Nanobody mutations against a bacterial pyridine nucleotide-disulfide oxidoreductase

Target oxidoreductase: MWGTSIIKFFDLTLGRTGLTEQEAKNLQIAYAVETITASDHAGYYPGTEKMDIKLVYHKENNLLLGAQIIGKAGVDKRIDVLATALYNNMTVEQLTDLDLAYAPPYNGVWDPIQQMARKI

Starting nanobody: EVQLVESGGGLVQPGGSLRLSCAASGFISKDDVMAWFRQAPGKEREGVSGIFWEVDFKYYADSVKGRFTISSDNAKNTVYLQMNSLRPEDTAVYYCARAVIDDDRSSQPDNVYYWGKGTLVTVSS

The predicted pose of the binder on its target:
């Protein structure tokens, strides 16, 4: 099982948790992937930055298998939420049910993770 | 020890194309980030594009989106930057960089960076 890691790359942060797509493929898991670009916080509050999120999940039961995120802000928070979800064997649907903290400087009403999960 | 060697720089007319290559010797971890930076005379070094080595997850600075493409060839330990529709403001020394992802929660707070020596790109009439 691959763990969680994060790297600062000048003004970018890259985070990963669980399996990559290639690792799921190598293990012959019936996986699917989905990606989005989302804002780290409410657009009307100054300093909004984009992030790209990729989820790897089991296509038959929607079990979360892994995630990768890159962005200028808010990546550390989201990768740790996803790592916790992995630890608890959550499905993609269960991510949309999380009651995540909201205030305009820190989030939108729908967290980027939840925007991603709603698309699946 | 990892060494990074850039190539493919040169003089090109506006609107032209160049492909930069970065050959890495030594060990490359699946958790490493490979990236291109550039520095124009009198300016600070800026990030251009980056790629997770073993994951097709790519980043582009806004100034180059749609014009530049990063790719990798794992069999050759090589990362490429395809630069199209070049403009005079793209003139810079382009550096390949490797950033090691810090998965160790020890006392070392910063990532370790390895840098190539750079290749000059000049976009001029």

The site lay mostly on target strands, with hydrophobic Ile7, Phe9, Leu12, Leu14 and Ile70 alongside polar Arg16, Lys54 and Gln68. Loop residues Phe10 and Thr20 and helical Glu21 and Gln22 adjoined them. At the start, binder Val33, Ala35 and Phe37 gathered around target Phe9, binder Phe52 and Phe57 covered target Leu14 and Ile70, and binder Asp31 formed a salt bridge with target Arg16.

Residues are numbered sequentially along each chain, not by an antibody scheme. All structures were modeled, and every effect on binding is a prediction rather than a measurement.

Mutant 1. Val55 to Met in CDR2, with Ile101 to His in CDR3, improved predicted binding. Val55 had rested on target Thr20, whereas the longer, flexible Met reached target Asp52, Ile53, Gln68 and Ile70. His101 kept the contact with target Ile7, added Leu14 and Arg16, and hydrogen-bonded to Ser5. Either broader footprint could explain the gain, and both mutations entered the working design.

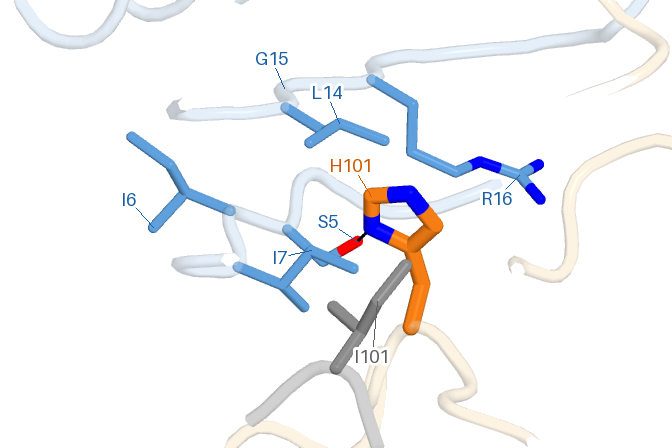
Ile101 to His, with the old side chain gray, the new one orange, and target residues including Ser5, Ile7, Leu14 and Arg16 blue. These views use one predicted model apiece and draw its polar contacts as dashes; the text counts only contacts that most of the models share.

Mutant 2. Glu54 to Ser in CDR2 and Asn111 to Gln in CDR3 left predicted binding about unchanged. Ser54 gave up a salt bridge to target Lys54 and a hydrogen bond to the Glu21 backbone, but bonded to Gln68. Gln111 lost Asn's hold on target Ile7 and the Lys8 backbone. New hydrogen bonds elsewhere, to target Thr20 and Asp11, may have compensated. Neither mutation was kept.

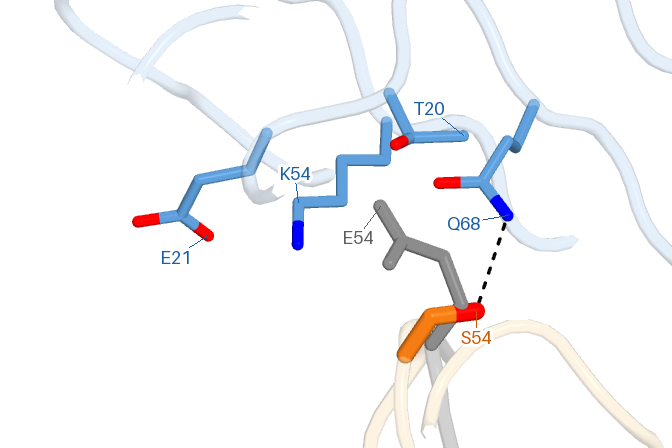
Glu54 to Ser beside target Thr20, Glu21, Lys54 and Gln68.

Mutant 3. Glu54 to Ser with Asn111 to Gly was predicted to weaken binding. The salt bridge to target Lys54 and the bond to the Lys8 backbone disappeared again, this time without the new bonds to Thr20 and Asp11. Glycine may also have loosened CDR3. The working design stood.

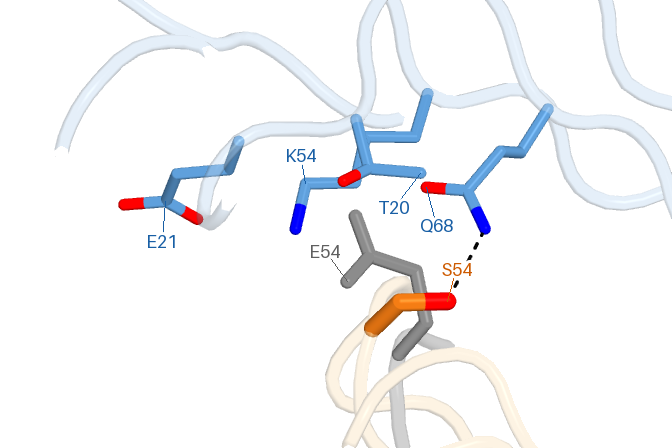
Glu54 to Ser, with target Thr20, Glu21, Lys54 and Gln68 drawn.

Mutant 4. Ala35 to Arg in CDR1 made no appreciable difference to predicted binding. Arg still touched target Phe9, and added a bond to its backbone, contact with Leu12 and a salt bridge to Asp11. The cost of desolvating a charge, or packing lost by binder Glu54, Phe57 and Tyr59, may have offset these additions. Ala35 stayed.

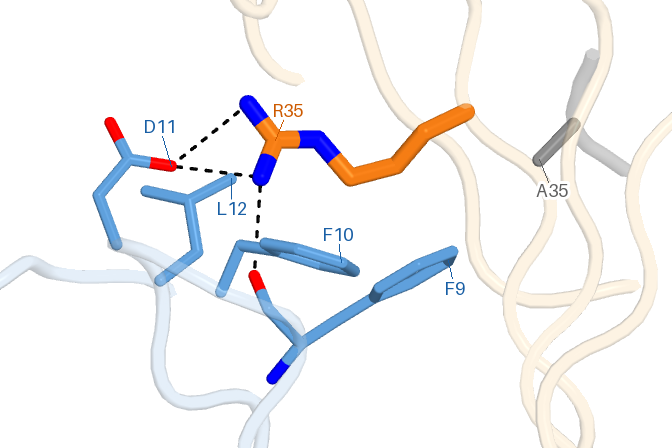
Ala35 to Arg near target Phe9, Phe10, Asp11 and Leu12.

Mutant 5. Asp31 to Tyr in CDR1 and Asp102 to Leu in CDR3 gave a predicted loss. Tyr31 lay against target Ser5 and Arg16 but could not reproduce the salt bridge. Asp102 had only grazed target Ser5, and Leu found no stable partner. The lost charge pair or an unburied leucine could have been responsible, and both mutations were dropped.

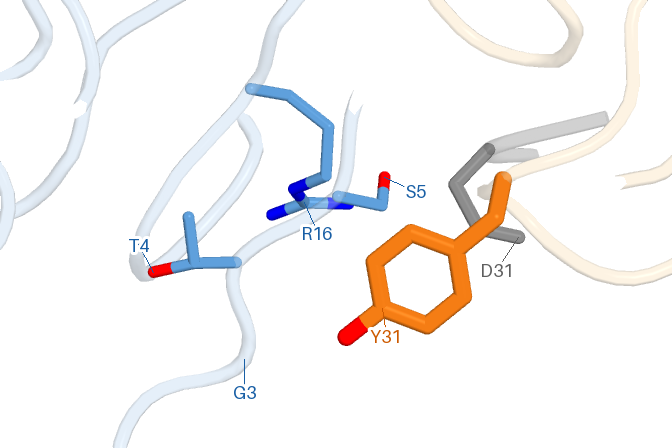
Asp31 to Tyr near target Ser5 and Arg16, with the old binder laid onto the new pose.

Mutant 6. With Tyr59 to Ile in CDR2 and Tyr113 to Met in CDR3, predicted binding was reduced. Ile59 retained target Phe10 and Leu12 and added Phe9, while Met113 lost a faint contact with target Lys8 and Phe9. Binder Glu54 also lost packing and its backbone bond to target Lys54, so the cost may have been partly indirect. Neither mutation was adopted.

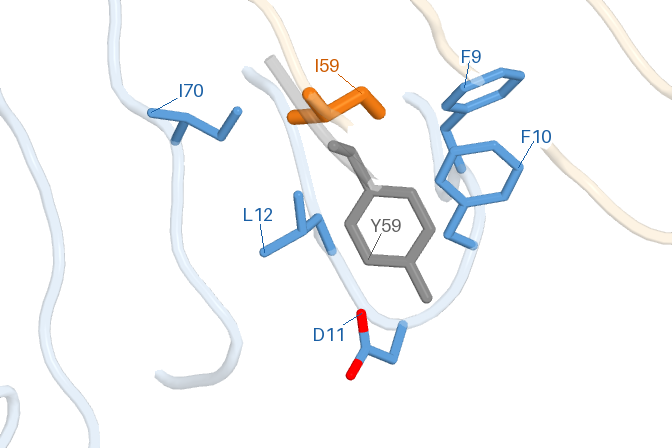
Tyr59 to Ile among target Phe9, Phe10, Leu12 and Ile70.

Mutant 7. Ala35 to Lys together with Glu54 to Asp was predicted to weaken binding. The mutant could not be placed reliably on the target, so contacts could not explain the result. The pair was discarded.

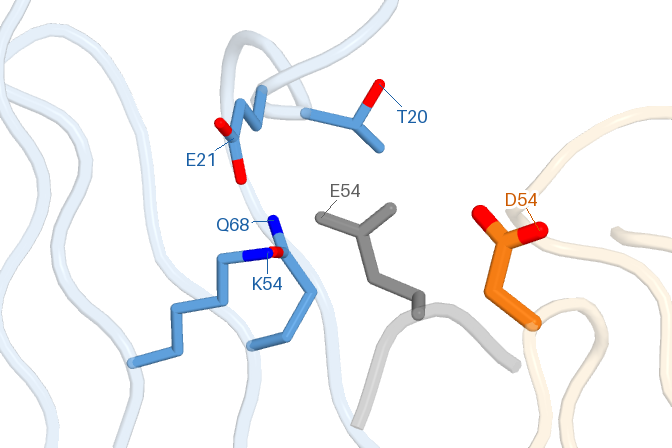
Glu54 to Asp near target Thr20, Glu21, Lys54 and Gln68, with the mutant laid onto the earlier design's pose.

Mutant 8. Lys30 to Ser in CDR1 and Pro109 to Arg in CDR3 produced a predicted gain. Lys30 had brushed target Gln22, and Ser only skimmed Thr20 and Gln22. Neither residue at binder position 109 made a lasting contact. Elsewhere, binder Phe52 reached target Gln68, and binder Asn111 shifted its packing from target Ile7 to Lys8. These small changes offered no clear explanation. Both mutations joined the working design.

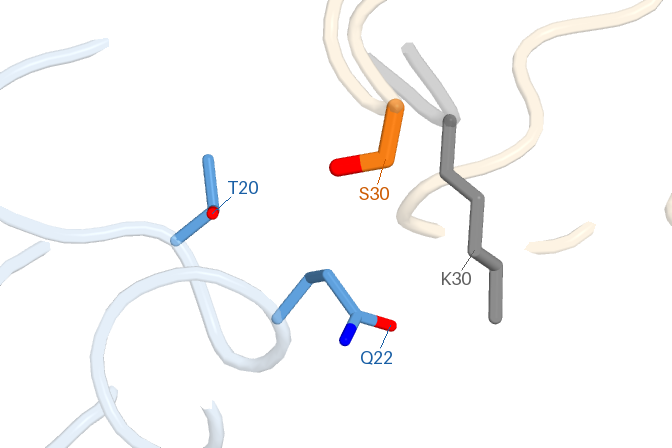
Lys30 to Ser beside target Thr20 and Gln22.

Mutant 9. Asn111 to Thr was predicted to strengthen binding. Thr preserved the hydrogen bond to the target Lys8 backbone and packed against Ile7 instead of Lys8. Its hydroxyl and methyl groups probably suited a spot where exposed backbone lay beside a hydrophobic side chain. Thr111 was carried forward.

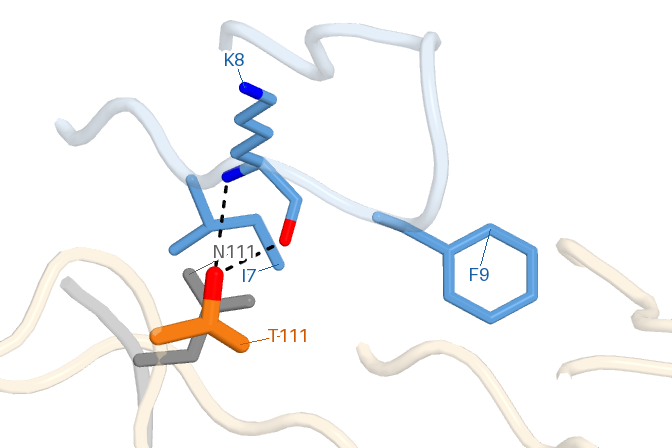
Asn111 to Thr along target Ile7, Lys8 and Phe9.

Mutant 10. Phe52 to Leu and Glu54 to Ser, both in CDR2, reduced predicted binding. The ring had lain against target Leu14 and Gln68, while the smaller Leu hardly reached Leu14 and Ile70. Ser54 again traded the target Lys54 salt bridge and Glu21 backbone bond for a bond to Gln68. Either change could have contributed, and neither was kept.

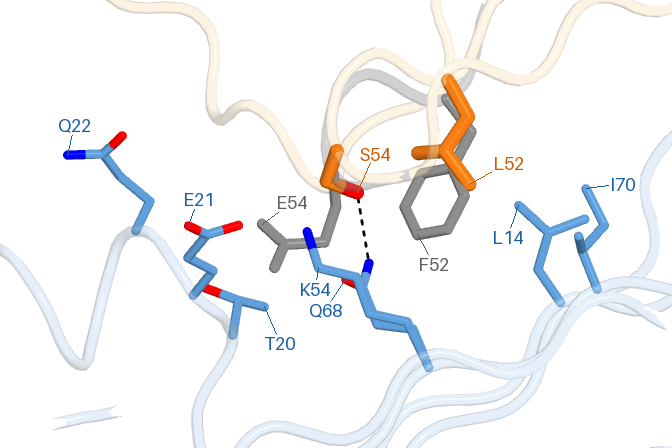
Glu54 to Ser and Phe52 to Leu near target Leu14, Glu21, Lys54, Gln68 and Ile70.

Mutant 11. After Ala99 to Ile in CDR3, predicted binding was essentially unchanged. A marginal contact with target Ile7 gave way to packing on Phe9, which other binder residues perhaps already covered well enough. The working design retained Ala99.

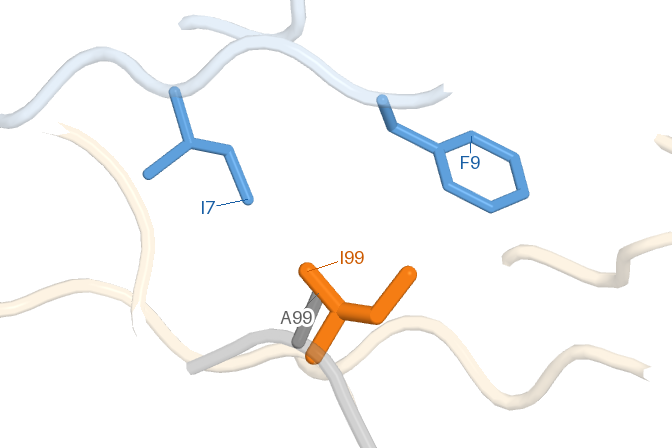
Ala99 to Ile beside target Ile7 and Phe9.

Mutant 12. Phe52 to Leu with Tyr113 to Trp brought neither a predicted gain nor a loss. Leu52 held target Leu14 but lost Gln68. Trp113 settled on target Phe9, which Tyr had only grazed, so the larger ring may have balanced the smaller residue at position 52. The pair was not adopted.

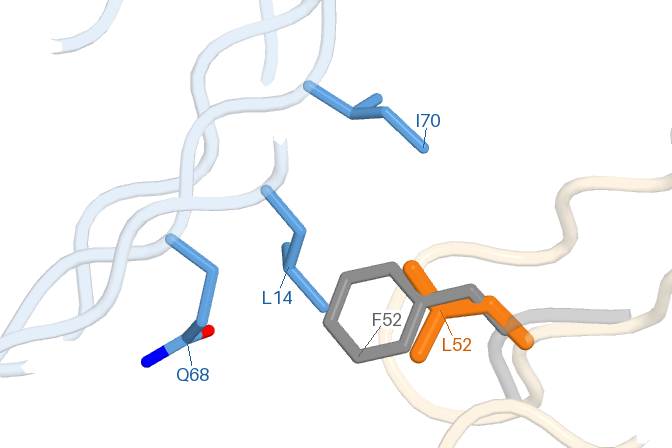
Phe52 to Leu among target Leu14, Gln68 and Ile70.

Mutant 13. Glu54 to Ser with Ala99 to Ile gave a large predicted loss. Ile99 met target Phe9 as before, while Ser54 lost the target Lys54 salt bridge, Thr20 packing and Glu21 backbone bond. Binder Asp31, Phe52 and Met55 also shed contacts. Since Ile99 alone had been neutral, the result pointed to Ser54 or to the combination. Both were dropped.

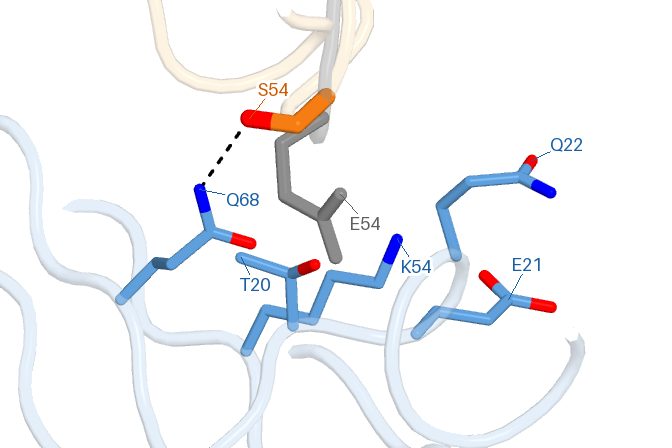
Glu54 to Ser near target Thr20, Glu21, Gln22, Lys54 and Gln68.

Mutant 14. Ser29 to Val in CDR1 and Tyr59 to Thr improved predicted binding. Position 29 had no persistent target contact before or after, and Thr59 touched target Phe10 and Leu12 as Tyr had. Binder Asp31 exchanged its salt bridge and packing with target Arg16 for a backbone hydrogen bond, while binder Val33 gained target Ile7 and binder Met55 gained target Ile69. The benefit may have come from this resettling. Both mutations entered the working design.

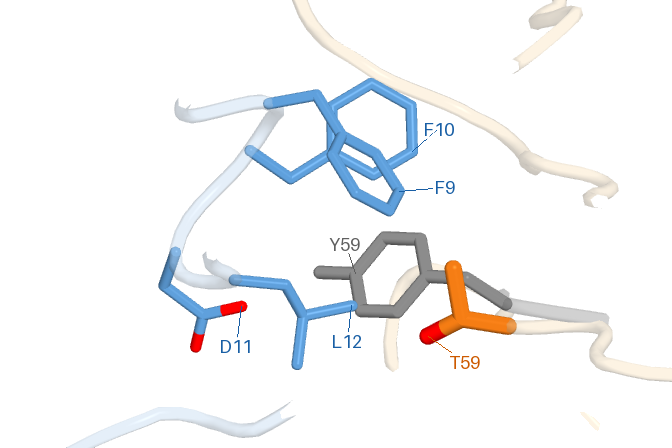
Tyr59 to Thr beside target Phe9, Phe10, Asp11 and Leu12.

Mutant 15. Glu54 to Leu was predicted to weaken binding greatly. Leu kept the packing on target Thr20 and the main-chain bond to Lys54, but lost the salt bridge and the bonds to the Glu21 and Gln22 backbone. This suggested that the carboxylate was what mattered, despite the like charge of target Glu21 nearby. Glu54 stayed.

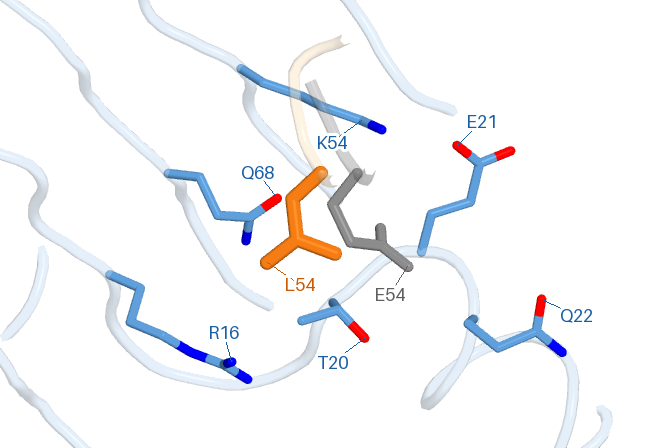
Glu54 to Leu among target Thr20, Glu21, Gln22 and Lys54.

Mutant 16. Phe52 to Leu on its own reduced predicted binding. The ring had by now spanned target Leu14, Arg16, Gln68 and Ile70, whereas Leu made only glancing contact with Leu14, Gln68 and Ile70. It probably filled this space less well, a deficit that Trp113 may have masked in mutant 12. Phe52 was retained.

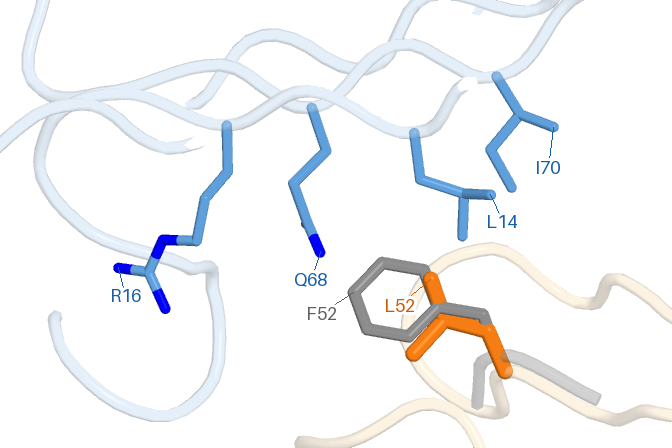
Phe52 to Leu near target Leu14, Arg16, Gln68 and Ile70.

The best design overall was mutant 14, with a confidently modeled interface and predicted binding far better than at the start. It carried Ser29 to Val, Lys30 to Ser, Val55 to Met, Tyr59 to Thr, Ile101 to His, Pro109 to Arg and Asn111 to Thr.

Final nanobody: EVQLVESGGGLVQPGGSLRLSCAASGFIVSDDVMAWFRQAPGKEREGVSGIFWEMDFKTYADSVKGRFTISSDNAKNTVYLQMNSLRPEDTAVYYCARAVHDDDRSSQRDTVYYWGKGTLVTVSS

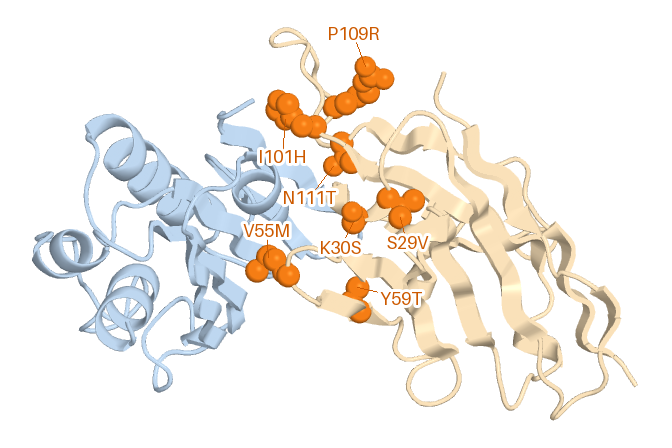
The whole final complex, with the target pale blue, the binder pale orange and side chains that differ from the start as orange spheres.

The predictions favored hydrophobic coverage of the target strands, anchored by polar bonds. In CDR2 they favored Glu54 to link target Lys54 with the Glu21 and Gln22 backbone, and aromatic Phe52 over target Leu14 and Gln68. In CDR3 they favored small, polar Thr111 against target Ile7 and the Lys8 backbone. Long Met55 near target Ile70 and His101 near target Ser5 were supported only as a pair. Binder Val33, Ala35, Phe37, Phe57 and Thr59 covered the target patch around Phe9, Phe10 and Leu12, with no ring needed at position 59.

Extra bulk at binder position 35 or 99 brought no predicted gain, even when it added contacts. The predictions argued against shrinking Phe52, giving up the bond from position 111 to the target backbone and, most strongly, removing the Glu54 carboxylate. Each was tolerated only in a mutant that gained contacts elsewhere.